# Antibody Fv design against holo-[acyl-carrier-protein] synthase

Target, bacterial holo-[acyl-carrier-protein] synthase: MIIAIGIDLIEISRIEEVFSRQGERFARRVFTDAEVEYCEARASRFASYAARFAAKEAAMKALGTGWADGIAWRDIEVVRDERGTPSLELRGRALARLAEVGASKAHLSLTHSNDLAMAQVILEA

Starting Fv, with heavy (HC) and light (LC) chains each numbered sequentially: VH: EVQLVESGGGVVQPGRSLRLSCAASEFTLEEEDNHWVRQAPGKGLEWVALITDDGDRKYYADSVKGRFTISRDNSKNTLYLQMNSLRAEDTAVYYCARMDGRGILKPNSDDVWGQGTTVTVSS VL: EIVMTQSPAFMSATPGDKVNISCKASQDSGDLVNWYQQKPGEAAIFIIQEGFIRAPGISPRFSGSGYGTDFTLTINNIESEDAAYYFCLQFRSRPLTFGGGTKVEIK

The two are predicted to dock like this:
């Protein structure tokens, strides 16, 4: 049963701008070491970062969280499964919130084109 | 311009009720979480209440739980704070706010605060 | 609830000074702390997100640092337009709590 859906769209150039202003501080606060390693290996590294940022935002929307729920960016990780497909791994407060809304699984889809990155998250019971 | 305008403040006796209104213009309140924040004379800011963007969850500071109710009328694009059993310590300027602490990377991510409406509770 | 202890409560600065404002959280707040500026007679505006990220349009003279329990707002090369009330806000857990505020005067 579908419990909730979240979607987010972000300009890749905005992510690039934040990297130029904040550098590694931004990367370490928002992305896991594994996410950084993956994104830095891509030809389109800022598109990969933007897609992962959009995934975290879409997950927060699907979880129905406001910014008072104590979910850190790094509690929501985009990982790759055995087939190389992006998926979500939730930890800490994000994982607890998933259970609170009655869901057991979070599904992820990512895409980017031109200056836009998009993510969709579906929570399933 | 994007604006929040509070109204409904006034002078009331302890134990009475008052309802504050907050009208939004040039944006829709249900796009973000909405807050009430207050500032007593000569004091710092105190968060009072929050209603989520979908309206499903409402949260209150301990100092007002059971006495205050936050609500939103999406058809009028207006946020409300119903204040019952008012006490002298509720005397403050009350601000409504759209506060998106995680929205810095999105279009229209700026926080919006109103100019405030004054509530004075005295006998 | 998480208590935010902000210091100093008041300071006077000369144009060009470097100013530091401290917030200490009673419990680990990670980086879930924002900073706001409120000029006299005006609504507050958001200046720093999540401990260090500067809002659009905010001068690079403003910076934030800290993680966990100790957070600092720094104003380099302070100008007369920076005279304001500054406060931190934690959003790690409900209820949301503000620091007591710091009134900064210039000259």
């Amino acid at each position: 049963m579908i419990i909730a859906i979240g979607i987010d769209l972000i300009e890749i150039s905005r992510i690039e701008e934040v990297f130029s202003r904040q550098g590694e501080r931004f990367a370490r606060r928002v992305f896991t070491d594994a996410e950084v390693e993956y994104c830095e290996a891509r030809a389109s590294r800022f598109a990969s970062y933007a897609a992962r940022f959009a995934a975290k935002e879409a997950a927060m929307k699907a979880l129905g969280t406001g910014w008072a729920d104590g979910i850190a960016w790094r509690d929501i990780e985009v990982v790759r499964d055995e087939r190389g497909t992006p998926s979500l791994e939730l930890r800490g407060r994000a994982l607890a919130r998933l259970a609170e809304v009655g869901a057991s699984k979070a599904h992820l889809s990512l895409t980017h084109s031109n200056d836009l990155a998009m993510a969709q998250v579906i929570l399933e019971a | 311009e994007v604006q929040l305008v509070e109204s409904g403040g006034g002078v009331v006796q302890p134990g009475r009720s008052l309802r504050l209104s907050c009208a939004a213009s040039e944006f829709t309140l249900e796009e973000e979480d909405n807050h009430w924040v207050r500032q007593a004379p000569g004091k710092g800011l105190e968060w009072v209440a929050l209603i989520t963007d979908d309206g499903d969850r409402k949260y209150y500071a301990d100092s007002v739980k059971g006495r205050f109710t936050i609500s939103r009328d999406n058809s009028k694009n207006t946020l409300y704070l119903q204040m019952n059993s008012l006490r002298a310590e509720d005397t403050a300027v009350y601000y409504c706010a759209r506060m998106d602490g995680r929205g810095i990377l999105k279009p229209n991510s700026d926080d919006v605060w109103g100019q405030g409406t004054t509530v004075t509770v005295s006998s | 609830e998480i208590v935010m202890t902000q210091s100093p409560a008041f300071m006077s600065a000369t144009p060009g000074d470097k100013v530091n404002i401290s917030c200490k959280a009673s419990q680990d707040s990670g980086d879930l702390v924002n900073w706001y500026q409120q000029k006299p007679g005006e609504a507050a505006i958001f200046i720093i997100q999540e401990g260090f990220i500067r809002a659009p349009g905010i001068s690079p003279r403003f910076s934030g640092s800290g993680y966990g329990t100790d957070f600092t707002l720094t104003i380099n090369n302070i100008e007369s337009e920076d005279a304001a009330y500054y406060f931190c806000l934690q959003f790690r857990s409900r209820p949301l709590t503000f620091g007591g505020g710091t009134k900064v005067e210039i000259k």

All structures and binding changes here are computed predictions, not laboratory measurements.

## Trial 1: HC R57I, Y59F; LC D31N, L32V

HC R57 forms a salt bridge with target D69 and a hydrogen bond to the target G64 backbone, and LC L32 rests on target G70. HC Y59 and LC D31 graze target D69 and R29, respectively.

If these mutations are applied, predicted binding goes down, and the starting design remains the reference. No reliable pose emerges. Losing the arginine's polar contacts may contribute.

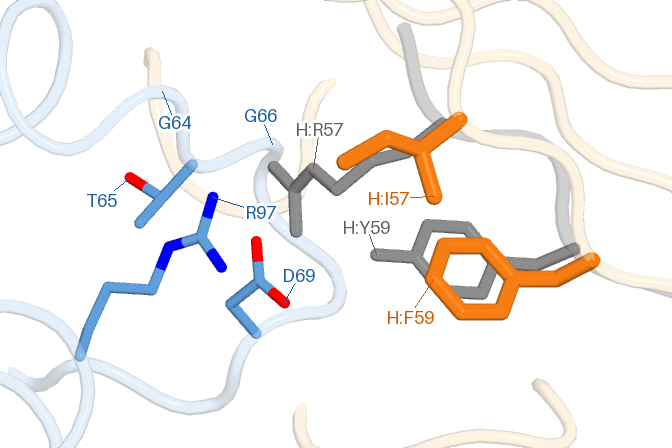
HC R57I and Y59F overlaid on the reference pose near target G64 and D69, with old side chains gray, new ones orange and target residues blue. Here and below, any dashes link polar atoms that lie close in one sampled model; some don't hold up in repeat predictions, and the text doesn't count them.

## Trial 2: HC I104P; LC F91L

HC I104 has no steady contact, while LC F91 packs against target W67.

The pair likely makes a looser binder and is dropped. Its pose is uncertain. Leucine may cover the tryptophan less well than a ring does, but the mutations are not tested separately.

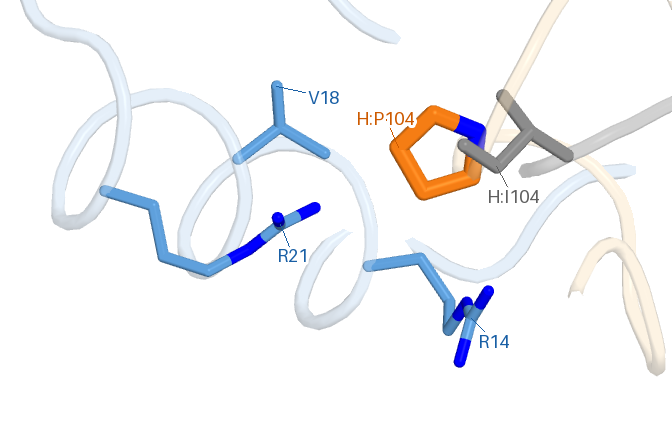
HC I104P near target R14, V18 and R21.

## Trial 3: LC G30Y, R94A

LC G30 makes no consistent contact. LC R94 touches target A68 and pairs with target D69, but lies near the like charge of target R93.

The predicted verdict is improved binding, making this the new reference. In a shifted pose, LC Y30 packs on target R29 and A72, and LC A94 lies against target A68 with a backbone-to-backbone hydrogen bond. HC L50 and Y59 now pack on target W67 and A68, respectively. Added packing and reduced repulsion plausibly outweigh the lost salt bridge.

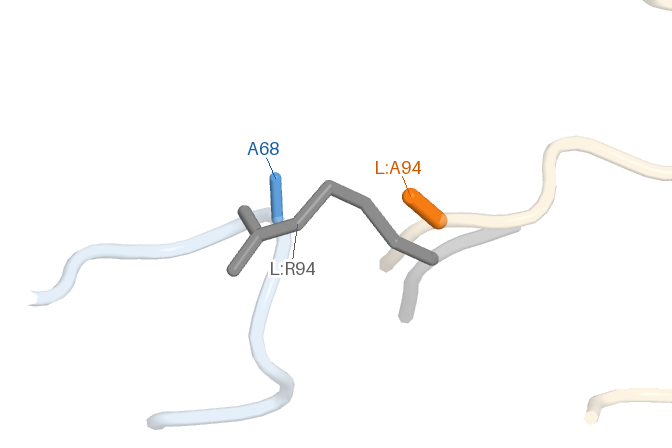
LC R94A beside target A68, with the old binder overlaid on the new pose.

## Trial 4: HC R102Y; LC F52L, S93N, A94S

HC R102 lies against target W67 and W73, and LC F52 against target R25. LC S93 skims the target's W67–G70 loop, where LC A94 meets A68.

With these mutations, the modelled hold on the target loosens, so the reference stands. Without a dependable pose, the contacts cannot explain the loss.

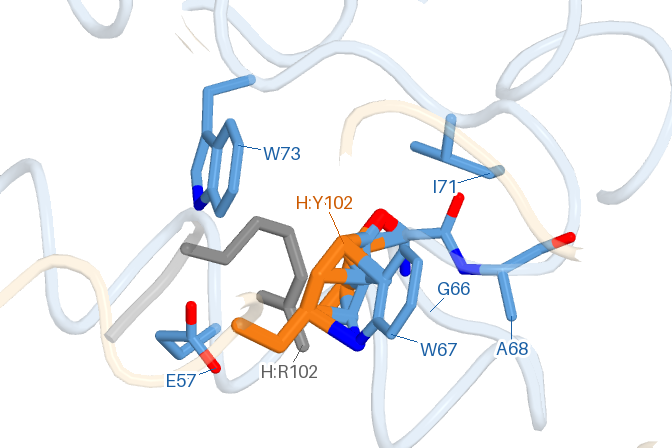
HC R102Y near target W67 and W73.

## Trial 5: HC L50E, L105N; LC S93Q, A94P

HC L50 packs on target W67, and HC L105 on target V18 and F53. LC S93 and A94 border target A68.

Should these mutations be made, recognition is expected to deteriorate sharply, and they are discarded. No convincing pose results. Polar side chains probably suit neither hydrophobic contact, and proline lacks a backbone NH for hydrogen bonding.

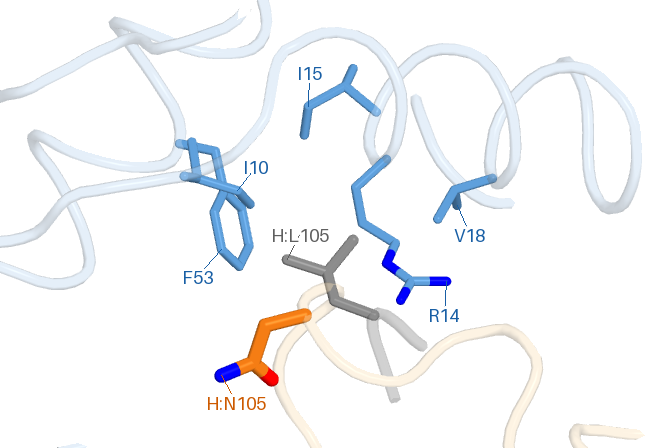
HC L105N among target I10, I15, V18 and F53.

## Trial 6: HC Y59D, R102Y, L105Q; LC D31Y

HC Y59 hydrogen-bonds to target D69, and LC D31 pairs with target R29. HC R102 touches target W67 and W73, and HC L105 touches target V18 and F53.

Predicted affinity decreases greatly, leaving the reference unchanged. The pose is unresolved. Possible costs include an acid facing target D69, a lost salt bridge and, again, a polar residue at HC 105.

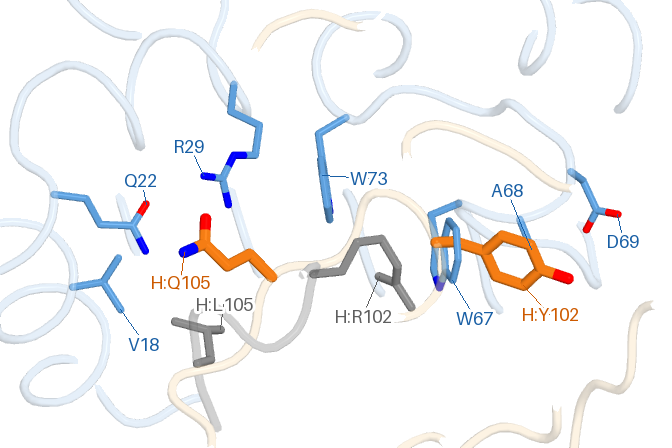
HC L105Q and R102Y overlaid on the reference pose near target V18, W67 and W73.

## Trial 7: HC I104P, P107K

HC I104 now packs on target F26 and R29, with a backbone hydrogen bond to target R21. HC P107 has no stable contact.

If both are applied, computed binding goes up, and the variant becomes the reference. HC P104 nestles among target F26, V30, F53 and W73, while HC K107 makes no steady contact. The compact ring seems to suit this aromatic pocket, although the lysine could affect loop shape. The same proline lost in trial 2, with a different partner mutation and reference.

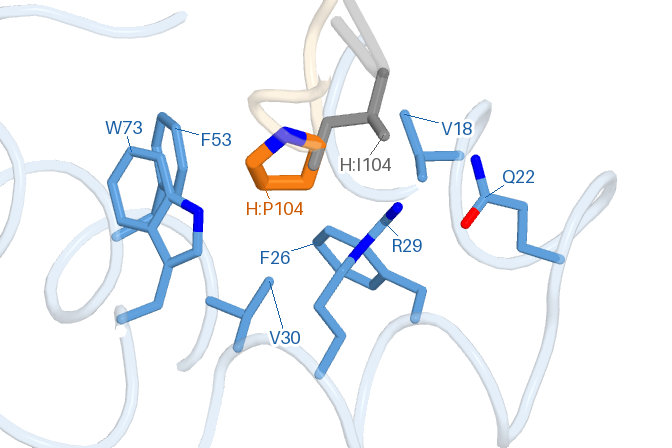
HC I104P among target F26, V30, F53 and W73.

## Trial 8: HC Y59F, L105V

HC Y59 packs on target A68 and D69, hydrogen-bonding to the latter. HC L105 contacts target I10, I15, V18 and F53.

The pair likely makes the binder neither tighter nor looser and is not kept. HC F59 retains the packing without the hydrogen bond, and HC V105 trades target I10 for F26. Preserved nonpolar contact may suffice, perhaps helped by a regained salt bridge between HC R57 and target D69.

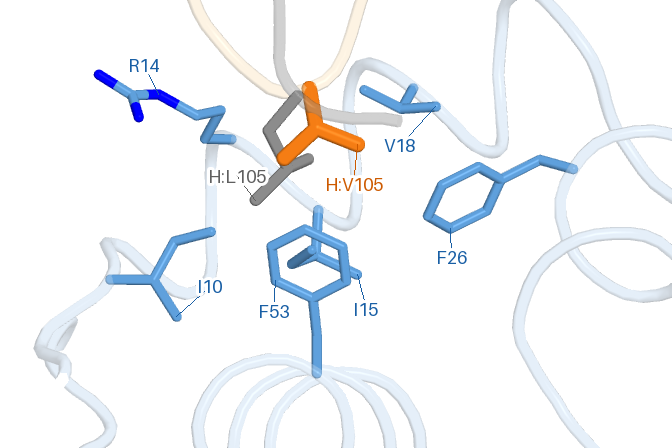
HC L105V near target I15, V18, F26 and F53.

## Trial 9: LC D31W, F52Q

LC D31 forms salt bridges with target R25 and R29, and LC F52 packs on target R25.

The modelled verdict is worsened binding, so the reference stays. The pose shifts: LC W31 packs on target R29, and LC Q52 has no lasting contact. Tryptophan packing probably cannot replace charge pairing and the lost nonpolar contact on this arginine-rich helix.

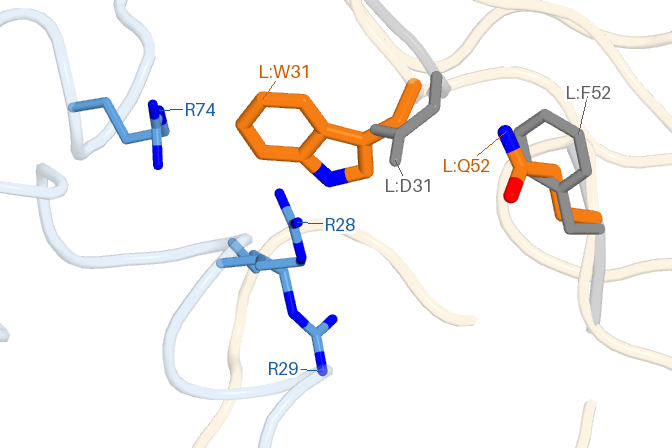
LC D31W and F52Q near target R28, R29 and R74, with the old binder overlaid on the new pose.

## Trial 10: HC Y59L; LC F52W, I53Y, A94G

HC Y59 and LC A94 both pack on target A68. LC F52 and I53 touch target R25 and Q22, respectively.

With these mutations, the predicted hold loosens greatly, and none is kept. The pose moves, every new side chain makes only glancing contact, and LC D31 loses target R25. Less bulk at the target loop and more at the helix may together unseat the binder.

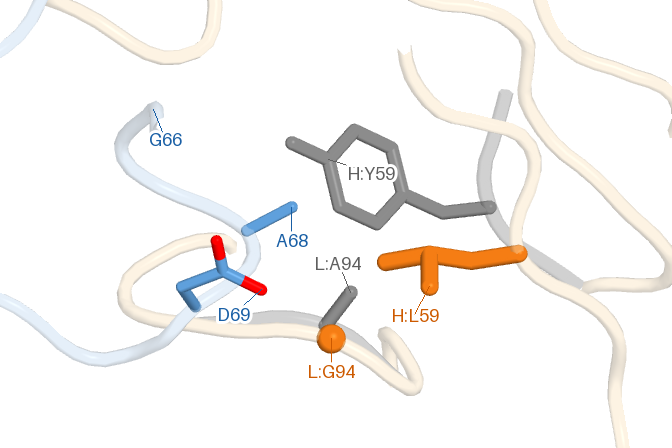
HC Y59L and LC A94G near target A68 and D69.

## Trial 11: LC R92P

LC R92 hydrogen-bonds to the backbone of target G70.

Should this mutation be made, recognition is predicted to deteriorate, so arginine stays. LC P92 only brushes target W67, and the salt bridge between LC D31 and target R29 disappears. Proline cannot donate a hydrogen bond and may also distort its own loop.

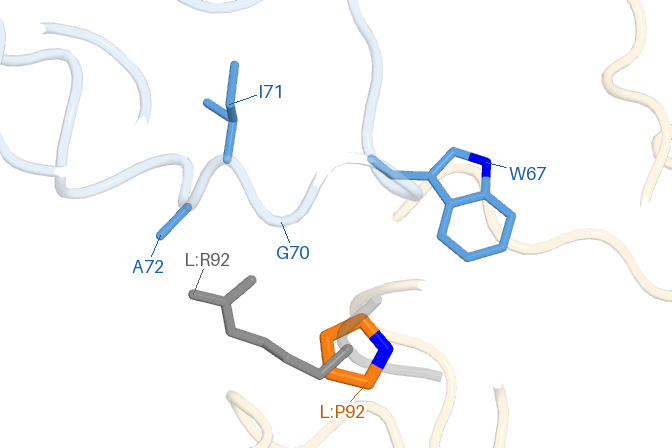
LC R92P near target W67, G70 and I71.

## Trial 12: HC N34M

HC N34 has no persistent target contact.

Computed affinity is maintained, and the reference is retained. Methionine makes no steady contact either, which probably explains the indifference.

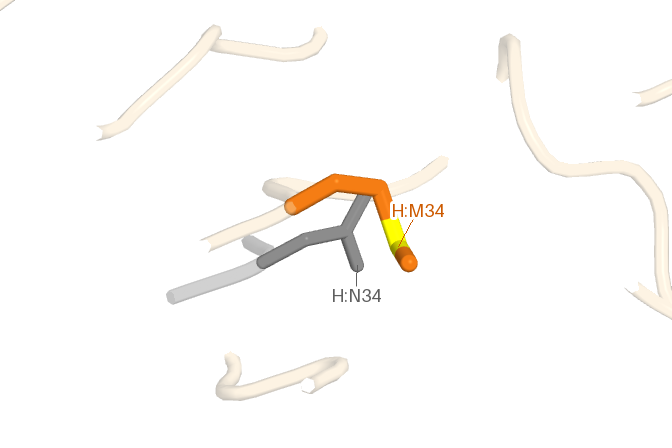
HC N34M, with no target residue close enough to draw.

## Trial 13: HC P104Y; LC A94L

HC P104 sits among target F26, V30, F53 and W73, and LC A94 meets target A68.

If both are applied, predicted binding goes down, and the pair is set aside. HC Y104 loses target F26 and V30. LC L94 adds packing on target W67 but loses its backbone hydrogen bond, and HC Y59 loses its bond to target D69. Either replacement may be too bulky.

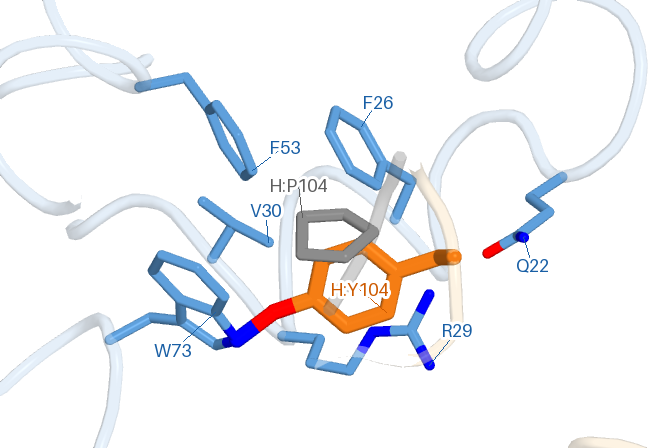
HC P104Y near target F26, V30, F53 and W73.

## Trial 14: HC T52I, R102D, N108H; LC F52V

HC T52 and N108 lack steady contacts, HC R102 grazes target W67, and LC F52 packs on target R25.

This set likely makes a tighter binder and becomes the reference. HC D102 pairs with target R29, packs on W67 and hydrogen-bonds to W73. HC I52 also packs on target W67, LC V52 keeps target R25, and HC H108 finds no partner. Charge reversal beside an arginine is a plausible gain, though no variant isolates it.

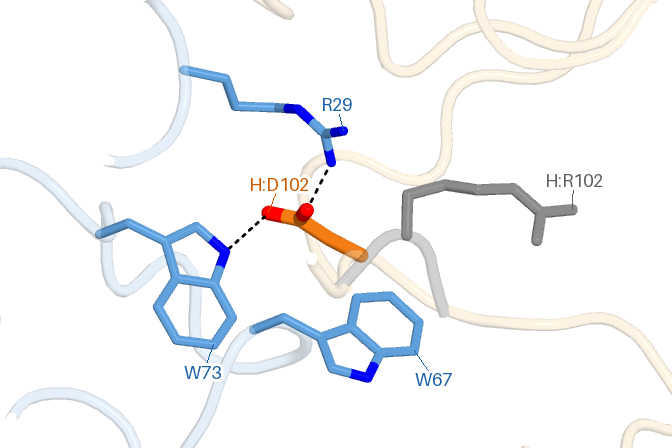
HC R102D with target R29, W67 and W73.

## Trial 15: HC D33F

HC D33 lightly touches target W67.

The predicted verdict is steady binding, and the mutation is not adopted. HC F33 packs on the tryptophan while HC I52 loses it, suggesting one contact simply replaces another.

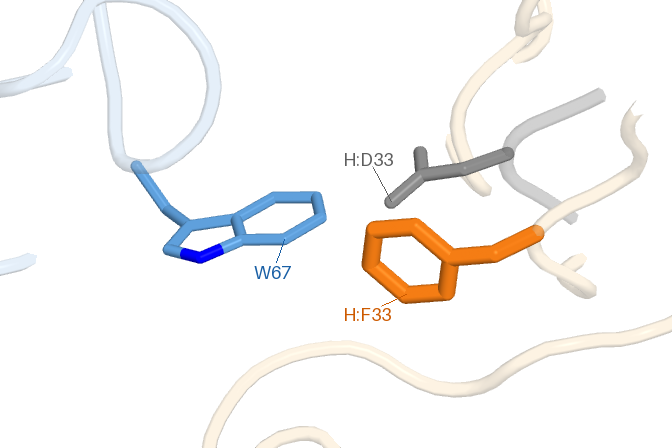
HC D33F beside target W67.

## Trial 16: LC I53Q

LC I53 packs on target R25.

With this mutation, the modelled hold tightens, giving a new reference. LC Q53 only skims target R21, so contacts do not explain the gain. A polar side chain may better suit this charged edge.

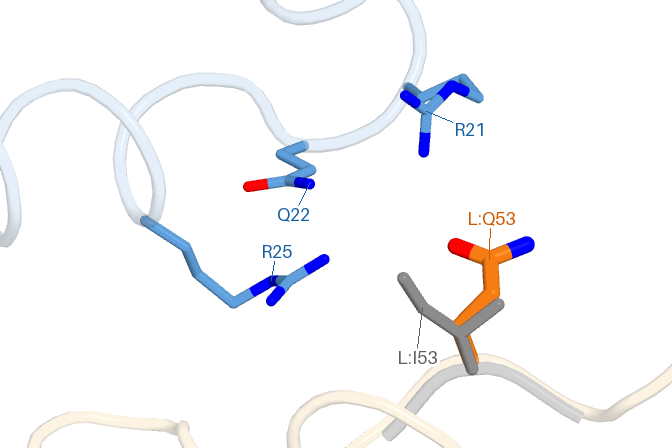
LC I53Q near target R21, Q22 and R25.

## Trial 17: HC R57K; LC S93G

HC R57 packs on target T65 and hydrogen-bonds to its backbone. LC S93 brushes target W67, A68 and G70.

Should both be made, recognition is expected to deteriorate, so the reference holds. LC G93 keeps the light contacts. HC K57 gives up target T65 to pair with D69, near the like charge of target R97, and HC P104 loses target V30 and W73. That exchange, or glycine's flexibility, may be responsible.

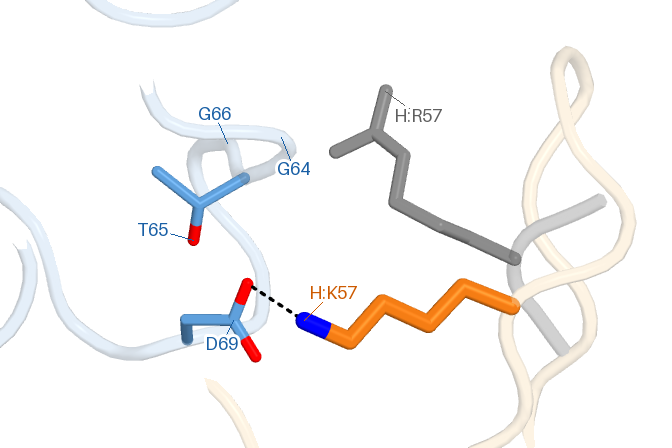
HC R57K near target T65 and D69.

## The resulting design

The best design comes from trial 16 and carries HC T52I, R102D, I104P, P107K and N108H with LC G30Y, F52V, I53Q and R94A. It is predicted to bind far better than the start, with moderate confidence in the interface.

Final sequence: VH: EVQLVESGGGVVQPGRSLRLSCAASEFTLEEEDNHWVRQAPGKGLEWVALIIDDGDRKYYADSVKGRFTISRDNSKNTLYLQMNSLRAEDTAVYYCARMDGDGPLKKHSDDVWGQGTTVTVSS VL: EIVMTQSPAFMSATPGDKVNISCKASQDSYDLVNWYQQKPGEAAIFIIQEGVQRAPGISPRFSGSGYGTDFTLTINNIESEDAAYYFCLQFRSAPLTFGGGTKVEIK

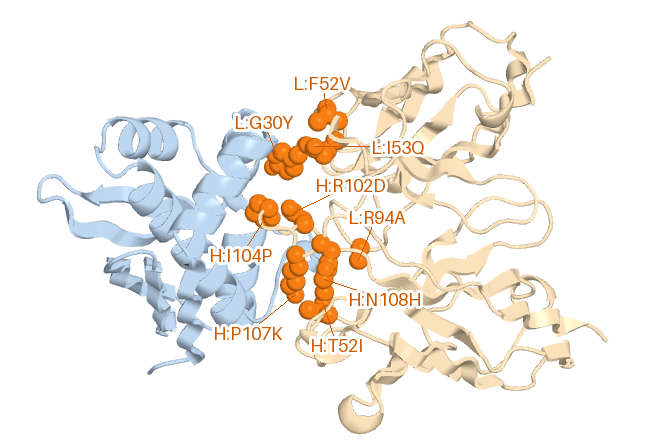
The final complex, with the target pale blue, the binder pale orange and mutated side chains as orange spheres.

## What this target wants

At the target's hydrophobic patch, predictions favor compact nonpolar residues: HC P104 against F26, V30, F53 and W73, and leucine or valine at HC 105 against I15, V18 and F53.

Along the target's T65–I71 loop, they favor hydrophobic cover for W67 from HC L50, HC I52 and LC L96, with an aromatic at HC 59 and alanine at LC 94 against A68. Arginines at HC 57 and LC 92 supply hydrogen bonds to the loop's backbone.

Around target R25 and R29, they favor acids at LC 31, LC 50 and HC 102, supported by packing from LC Y30 and V52, with glutamine at LC 53.

The predictions argue against proline at LC 92. More tentatively, because these mutations come in groups, avoid polar residues at HC 50 or 105, bulk at HC 104 or LC 94, and removing the acid at LC 31.